The target was a STAS domain-containing protein from Sphingobacteriaceae.

Target sequence: MEAARITQAQLEEVFSTSAGAVYQSDAERCLYIDFAGKHTKLNFLCLVRLKTAVEKVDIEKMLLDAAAPDLEIISICACEHCFVLDATGILALRELLQGAFVMFKLNHLIKDCLYRLPGSFCI

Starting binder sequence: NKIKDKILDKTAEQILKTFAKNLKKYKDEIIEEVKESKDDDDEDIEIIEKIDTFLEIIKKFMSKGEKRELLIKLEKADNDDDLFDFLKDYKKSQ

Predicted starting complex, target first:
């Protein structure tokens, strides 16, 4: 697909798991998250809010309390986007986001400490 | 709690696997730039060797527990110099 090739050439994959991926676009100065069958464009602040919201979910209660609902609703930045996830989905999104944020730090470290390549983008 | 620790262990393994993949990708990009420029620069060769050294440390020498400690430090680091110094210090302690 022409659009898919252009997107891949312009996007840098930050982190991926079997459940999804986070990408960074220098040209658009934005981020994308692929998760739960959704391709969501967002800025870094919204991604931080998503990570915070996912981390606040009480997984132990979801798993151990028979009266607890099986699904959680995660909504970001009062945006059009939300995720409806069971405990497995919350853990998977938490894993994806934790890895993505660490990789932002590591990718910056690689570029600054090993070789100062021109054109690094800021988030 | 046990669930939090298991998430951290799993996440640390996946992060360091991705880190190794990204280091290899950056190395391949540098090698491609050197070929296209037709200029060999001693600095480029030194960077390639640094990347190979870091790949060796991550893949061959870090135990599962050490990988978890690295993830914890990466999450708490205030700047990139602290992260890089941790990797250098780990190599020296071997």
């Amino acid at each position: 697909m022409e659009a898919a090739r252009i997107t891949q050439a312009q996007l840098e994959e930050v982190f991926s798991t079997s459940a999804g991926a986070v990408y960074q676009s220098d040209a658009e100065r934005c981020l994308y998250i692929d998760f739960a069958g959704k391709h969501t464009k967002l800025n870094f602040l919204c991604l931080v809010r998503l990570k915070t919201a996912v981390e606040k979910v009480d997984i132990e209660k979801m798993l151990l309390d028979a009266a607890a609902p099986d699904l959680e609703i995660i909504s970001i930045c009062a945006c059009e986007h939300c995720f409806v996830l069971d405990a497995t989905g919350i853990l998977a999104l938490r894993e994806l986001l934790q890895g993505a944020f660490v990789m932002f730090k590591l990718n910056h470290l690689i570029k600054d400490c090993l070789y100062r390549l021109p054109g690094s983008f800021c988030i | 709690n046990k669930i939090k620790d298991k998430i951290l262990d799993k996440t640390a393994e996946q992060i360091l696997k991705t880190f190794a993949k990204n280091l290899k990708k950056y190395k391949d990009e540098i090698i491609e730039e050197v070929k296209e420029s037709k200029d060999d620069d001693d600095e480029d060769i030194e960077i390639i060797e640094k990347i190979d050294t870091f790949l060796e440390i991550i893949k061959k020498f870090m135990s599962k527990g050490e990988k978890r400690e690295l993830l914890i430090k990466l999450e708490k680091a205030d700047n990139d110099d602290d992260l890089f110094d941790f990797l250098k210090d780990y190599k020296k302690s071997q």

Every structure and every change in binding described here was predicted by computer, and none was measured.

## Round 1: I15F

We begin with the binder replacement I15F, which was predicted to destabilize the complex severely. In the binder's first helix, I15 had rested against the target's F15, G99 and V102. With phenylalanine there, the binder could not be placed reliably. A glycine such as G99 leaves a shallow hollow on a helix, and this one may have had room for isoleucine but not for an aromatic ring. The starting design was kept.

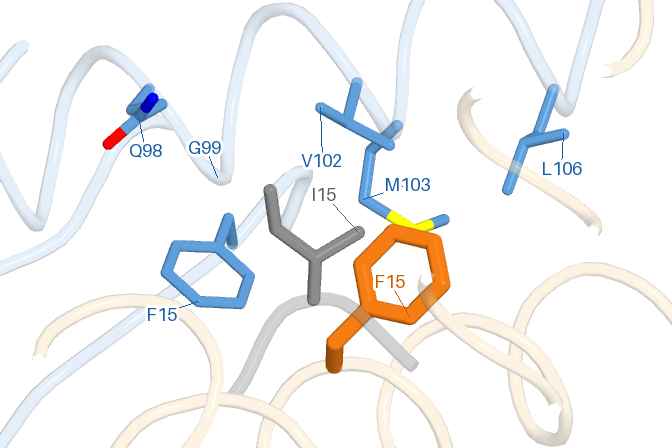
I15F is shown with the old side chain in gray, the new one in orange, and target residues F15, Q98, G99, V102, M103 and L106 in blue. Here and below, any dashes link polar atoms that lie close in one sampled model; the description keeps to bonds found in a majority of the models.

## Round 2: L74Q

L74Q, in the binder's third helix, was expected to reduce affinity. The leucine had touched the target's V102 and L106 and made a backbone hydrogen bond to its K105. The glutamine variant gave no trustworthy bound structure, so we can only infer that a polar amide suited those greasy neighbors poorly. L74 stayed.

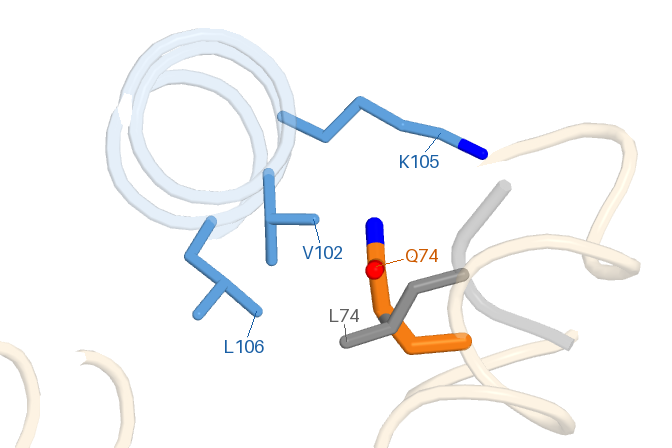
Here is L74Q beside target residues V102, K105 and L106.

## Round 3: N22E

Back in the first helix, N22E brought a large predicted loss of affinity. The binder's N22 had formed a hydrogen bond with the target's N107, and after the replacement the binding arrangement was uncertain. An asparagine side chain can both donate and accept hydrogen bonds, whereas charged glutamate only accepts them and is costly to shield from water. Either difference could have mattered, and the replacement was dropped.

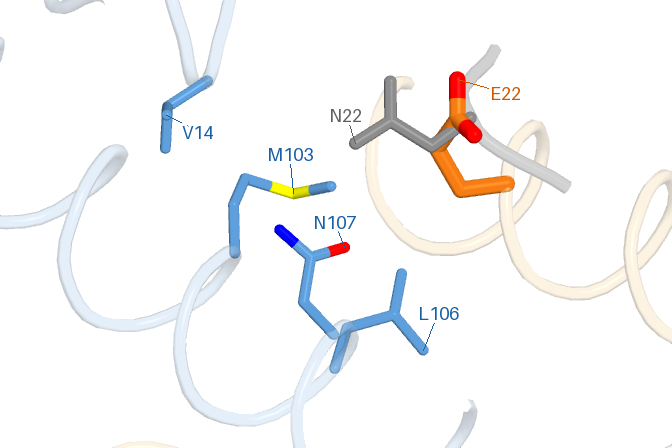
N22E appears with the target's V14, M103, L106 and N107.

## Round 4: T18I and F19H

Together, T18I and F19H were predicted to destabilize the complex greatly. From the binder's first helix, T18 had leaned on the target's M103, and F19 had covered its L106 and I110. No dependable structure emerged for the variant. Histidine is smaller and more polar than phenylalanine, which could make it a poor partner for that hydrophobic patch, but the two replacements were not tested separately. Neither was kept.

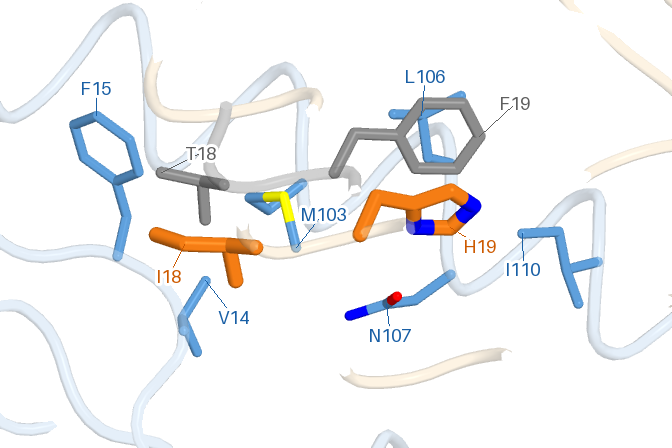
T18I and F19H are drawn among target residues V14, F15, M103, L106, N107 and I110.

## Round 5: F19G and K21S

Another pair in the first helix, F19G and K21S, was expected to reduce affinity. Where the binder's F19 had lain across the target's L106 and I110, glycine only grazed its M103. The binder's K21 had brushed the target's E13, and serine found no lasting partner.

The binder also moved. Its Y26 left the target's I110 to hydrogen-bond with Y115, while its E43 and E49 reached the target's Y115 and C122, respectively. Losing the ring's hydrophobic cover was a plausible cause of the decline, though the pair did not isolate it. The starting sequence remained the best design so far.

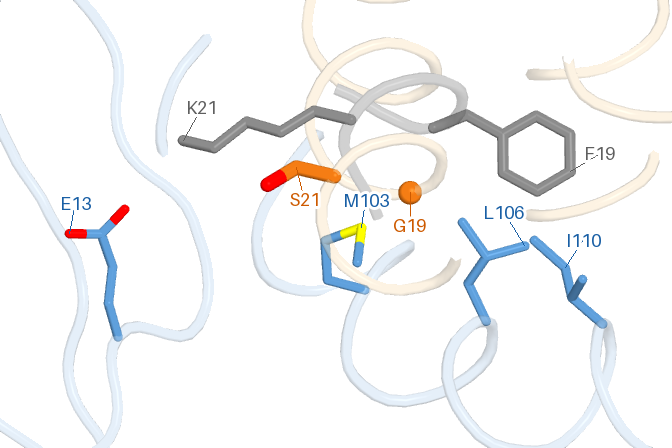
This view shows F19G and K21S with the target's E13, M103, L106 and I110.

## Round 6: K2L

K2L, in the loop at the binder's N-terminus, was predicted to stabilize the complex. Lysine had made no consistent contact, but leucine settled against the target's V102. As the binder shifted, its L71 lost close contact with that same valine, and its E75 lost a hydrogen bond to the target's Q98. Adding a nonpolar side chain to this nonpolar surface apparently outweighed those losses. K2L was carried forward in the best design so far.

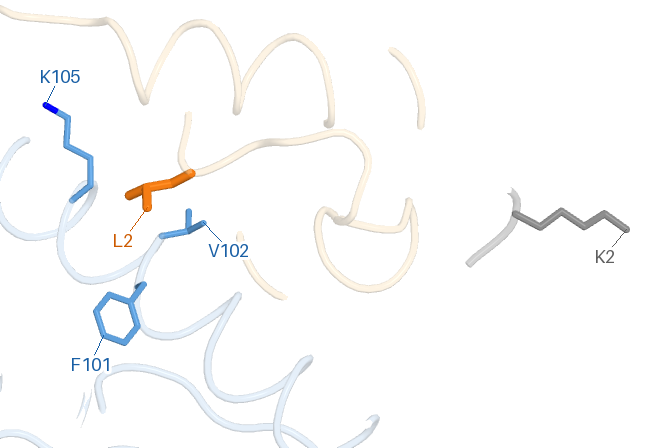
K2L is shown near target residues F101, V102 and K105, with the old binder overlaid on the new pose.

## Round 7: K6Q

In the same loop, K6Q left the expected affinity essentially unchanged. The binder's position altered, but lysine and glutamine alike only skimmed the target's Q98. Exchanging one long polar side chain for another at so marginal a contact probably offered little to gain or lose. It was not adopted.

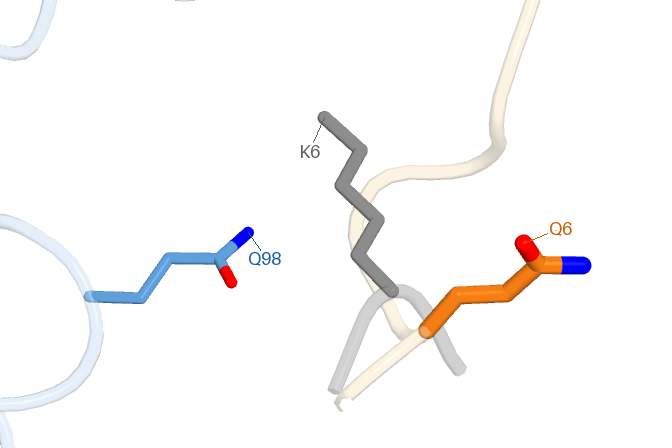
K6Q is seen next to the target's Q98.

## Round 8: I15F and F19H

Combining I15F and F19H was predicted to destabilize the complex sharply. These first-helix positions had engaged a long stretch of the target: F15, G99 and V102 for the isoleucine, and L106 and I110 for the phenylalanine. The variant had no reliable placement. Since I15F had been damaging alone, this round could not tell us how much the histidine contributed. Both were discarded.

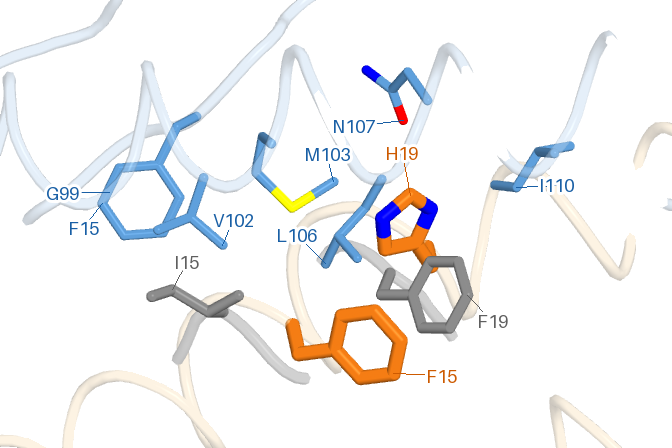
The I15F and F19H variant is overlaid on the earlier design's pose, with target residues F15, G99, V102, M103, L106, N107 and I110.

## Round 9: L23N and L74I

L23N in the first helix, with L74I in the third, was expected to reduce affinity greatly. The binder's L23 had sat against the target's I110, which asparagine hardly reached. At binder position 74, isoleucine preserved the contact with the target's L106. The binder shifted, bringing its I15 onto the target's M103 and its F54 onto I110. Placing a polar group beside I110 was a likely liability, although L74I could have shared the blame. Both leucines stayed.

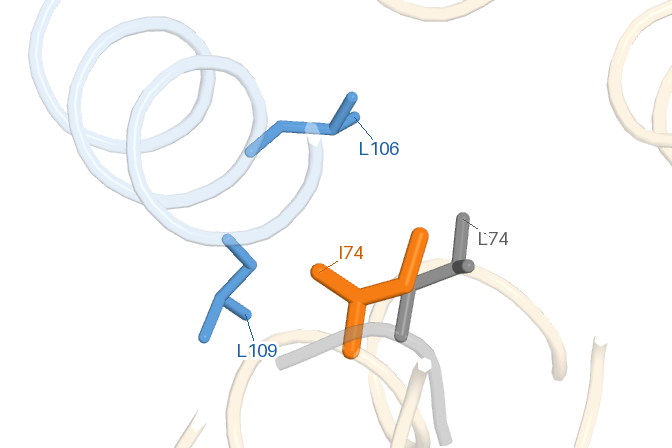
L74I is pictured with target residues L106 and L109.

## Round 10: E75L

E75L, in the third helix, was predicted to stabilize the complex greatly. In the best design so far, the binder's E75 had made only a glancing contact with the target's K105. Leucine nestled against the target's V102 and formed a backbone hydrogen bond with K105.

The binder's placement changed too. In its second helix, I47 met the target's Y115, and K50 hydrogen-bonded to the target's backbone at C113 and L114. Meanwhile its Y26 and L74 came away from the target's I110 and L106, respectively. The gain may have come both from a better hydrophobic match at V102 and from engaging the second helix. E75L joined K2L.

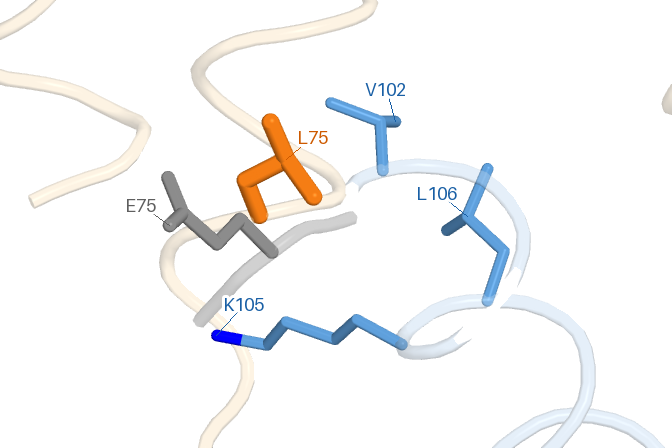
Here E75L appears alongside the target's V102, K105 and L106.

## Round 11: I3Y

With I3Y in the N-terminal loop, the predicted stability of the complex stayed about level. The binder's I3 had no regular partner, while tyrosine lightly touched the target's K51, Q98, F101 and V102. Such passing contacts presumably buried too little surface to help, and I3 was retained.

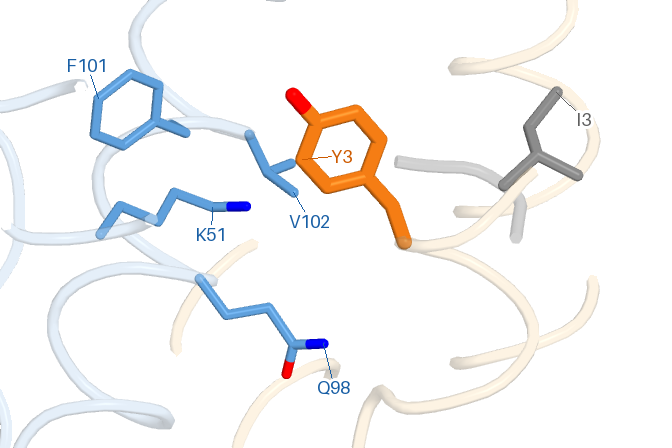
I3Y is drawn with target residues K51, Q98, F101 and V102.

## Round 12: L23I

The first-helix replacement L23I was expected to reduce affinity steeply. Both side chains contacted the target's I110, but the binder shifted. Its Y26 returned to I110, while its K50 lost the hydrogen bonds to the target's C113 and L114 backbone, along with its packing against L114. Isoleucine branches closer to the main chain than leucine, so this site seemed to depend on shape as well as hydrophobicity. That reading also fitted the earlier variant containing L23N. Leucine was kept.

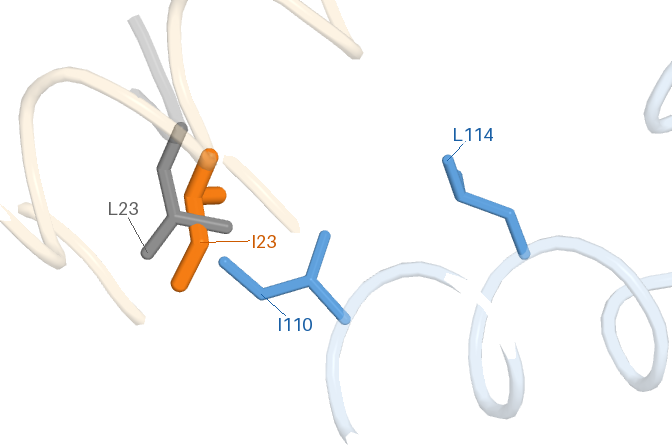
L23I is shown beside the target's I110 and L114.

## Round 13: L71E

For L71E, in the third helix, the prediction was a strongly destabilized complex. The binder's L71 had only brushed the target's V102, and glutamate brushed both Q98 and V102. Larger changes occurred elsewhere as the binder moved. Its Y26 and L74 regained the target's I110 and L106, but its I47 left the target's Y115, and its K50 lost both a hydrogen bond and packing at the target's L114. A charge near the hydrophobic patch may have disfavored the arrangement that engaged the second helix. The replacement was rejected.

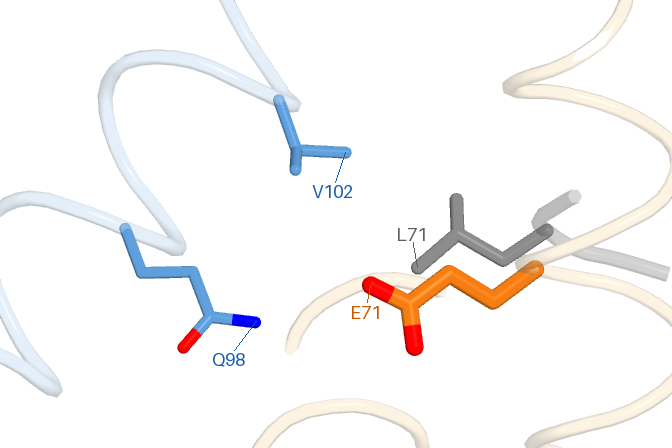
This close-up shows L71E with target residues Q98 and V102.

## Round 14: K6N and D80G

K6N in the N-terminal loop and D80G in the fourth helix were together expected to enhance affinity. Binder position 6 stayed in faint contact with the target's Q98. The binder's D80 had pressed against the target's D112 and C113 and formed a salt bridge with its R116, but this put two negative charges, D80 and D112, close together. Glycine instead made a backbone hydrogen bond to D112.

Elsewhere, the binder's L75 gained contact with the target's L106, while its K50 lost hydrogen bonds to the target's backbone at L114 and R116 and a contact with F121. Relief of charge repulsion was a reasonable explanation for the gain, though neither replacement was tried alone. Both entered the best design so far.

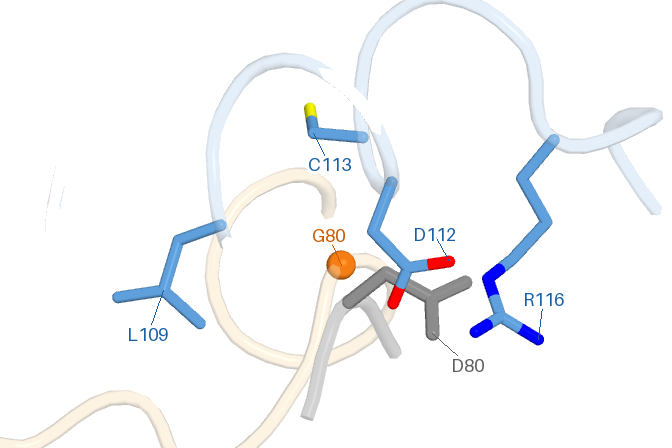
D80G is seen among the target's L109, D112, C113 and R116.

## Round 15: I47R

I47R, in the second helix, made no appreciable difference to predicted affinity. Like isoleucine, arginine lay against the target's L114 and Y115, and it added a hydrogen bond to the L114 backbone. The binder's L74 regained the target's L106, but its L2 lost hold of the target's F101, V102 and K105. The gains and losses may have cancelled out, and I47 stayed.

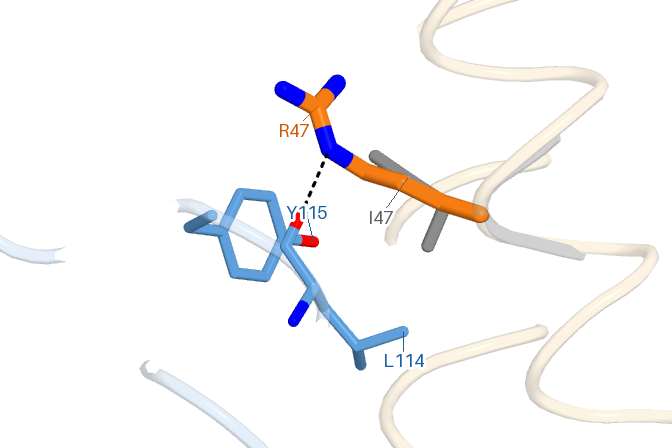
I47R appears with target residues L114 and Y115.

## Round 16: K21R and K50R

K21R in the first helix and K50R in the second were predicted to leave the complex about as stable as before. The binder's K21 had lacked a steady partner, whereas arginine formed a salt bridge with the target's E13. The binder's K50 had hydrogen-bonded to the target's C113 backbone and rested on L114, and arginine bonded to the backbone of both. However, the binder's L2 slipped off the target's F101 and V102. New polar contacts must compete with water, and these perhaps did no more than offset the lost packing. Neither replacement was kept.

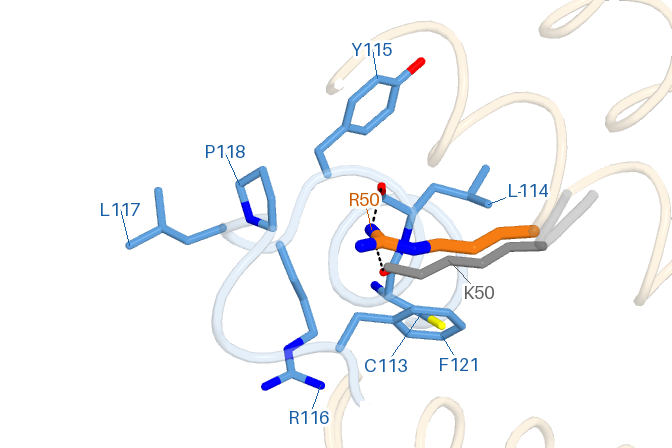
K50R is drawn with the target's C113, L114, Y115, R116, L117, P118 and F121.

## The design and its lessons

The best design overall carried K2L, K6N, E75L and D80G. It was expected to have far higher affinity than the starting design, and its interface was predicted with confidence.

Final binder sequence: NLIKDNILDKTAEQILKTFAKNLKKYKDEIIEEVKESKDDDDEDIEIIEKIDTFLEIIKKFMSKGEKRELLIKLLKADNGDDLFDFLKDYKKSQ

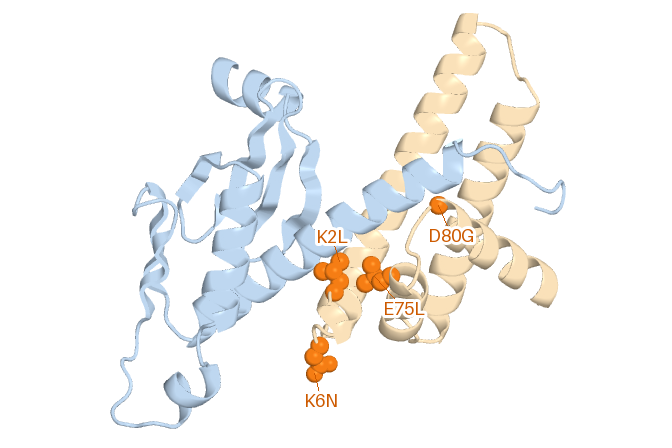
The whole final complex is shown with the target in pale blue, the binder in pale orange, and the side chains that differ from the start as orange spheres.

So what did this target want from a binder? Above all, the predictions favored well-fitted hydrophobic cover along the target's helical surface from G99 to Y115. The binder's first helix supplied I15 against the target's F15, G99 and V102, F19 against L106 and I110, and L23 against I110. Leucines at binder positions 2 and 75 extended that cover around the target's V102. Farther along, the binder's I47, I51, F54 and L83 covered the target's L109, I110, C113, L114 and Y115 between them, although only I47 of those four was varied.

Around this core, the predictions favored matched polar groups, notably a neutral amide at binder position 22 facing the target's N107. The final model also paired the binder's D5, K10 and D81 with the target's K51, E95 and R116 in salt bridges whose importance went untested. Glycine at binder position 80, beside the target's D112, was preferred to aspartate, at least in company with K6N.

The predictions argued against an aromatic ring at binder position 15, isoleucine at 23, glutamate at 22, 71 or 75, and glutamine at 74. Every variant that gave up F19 also fared worse, though each carried a second replacement. Extra glancing contacts and added arginine interactions brought no net predicted benefit. The favored designs kept the first helix's fit intact and placed leucine, rather than a charge, beside the target's hydrophobic surface.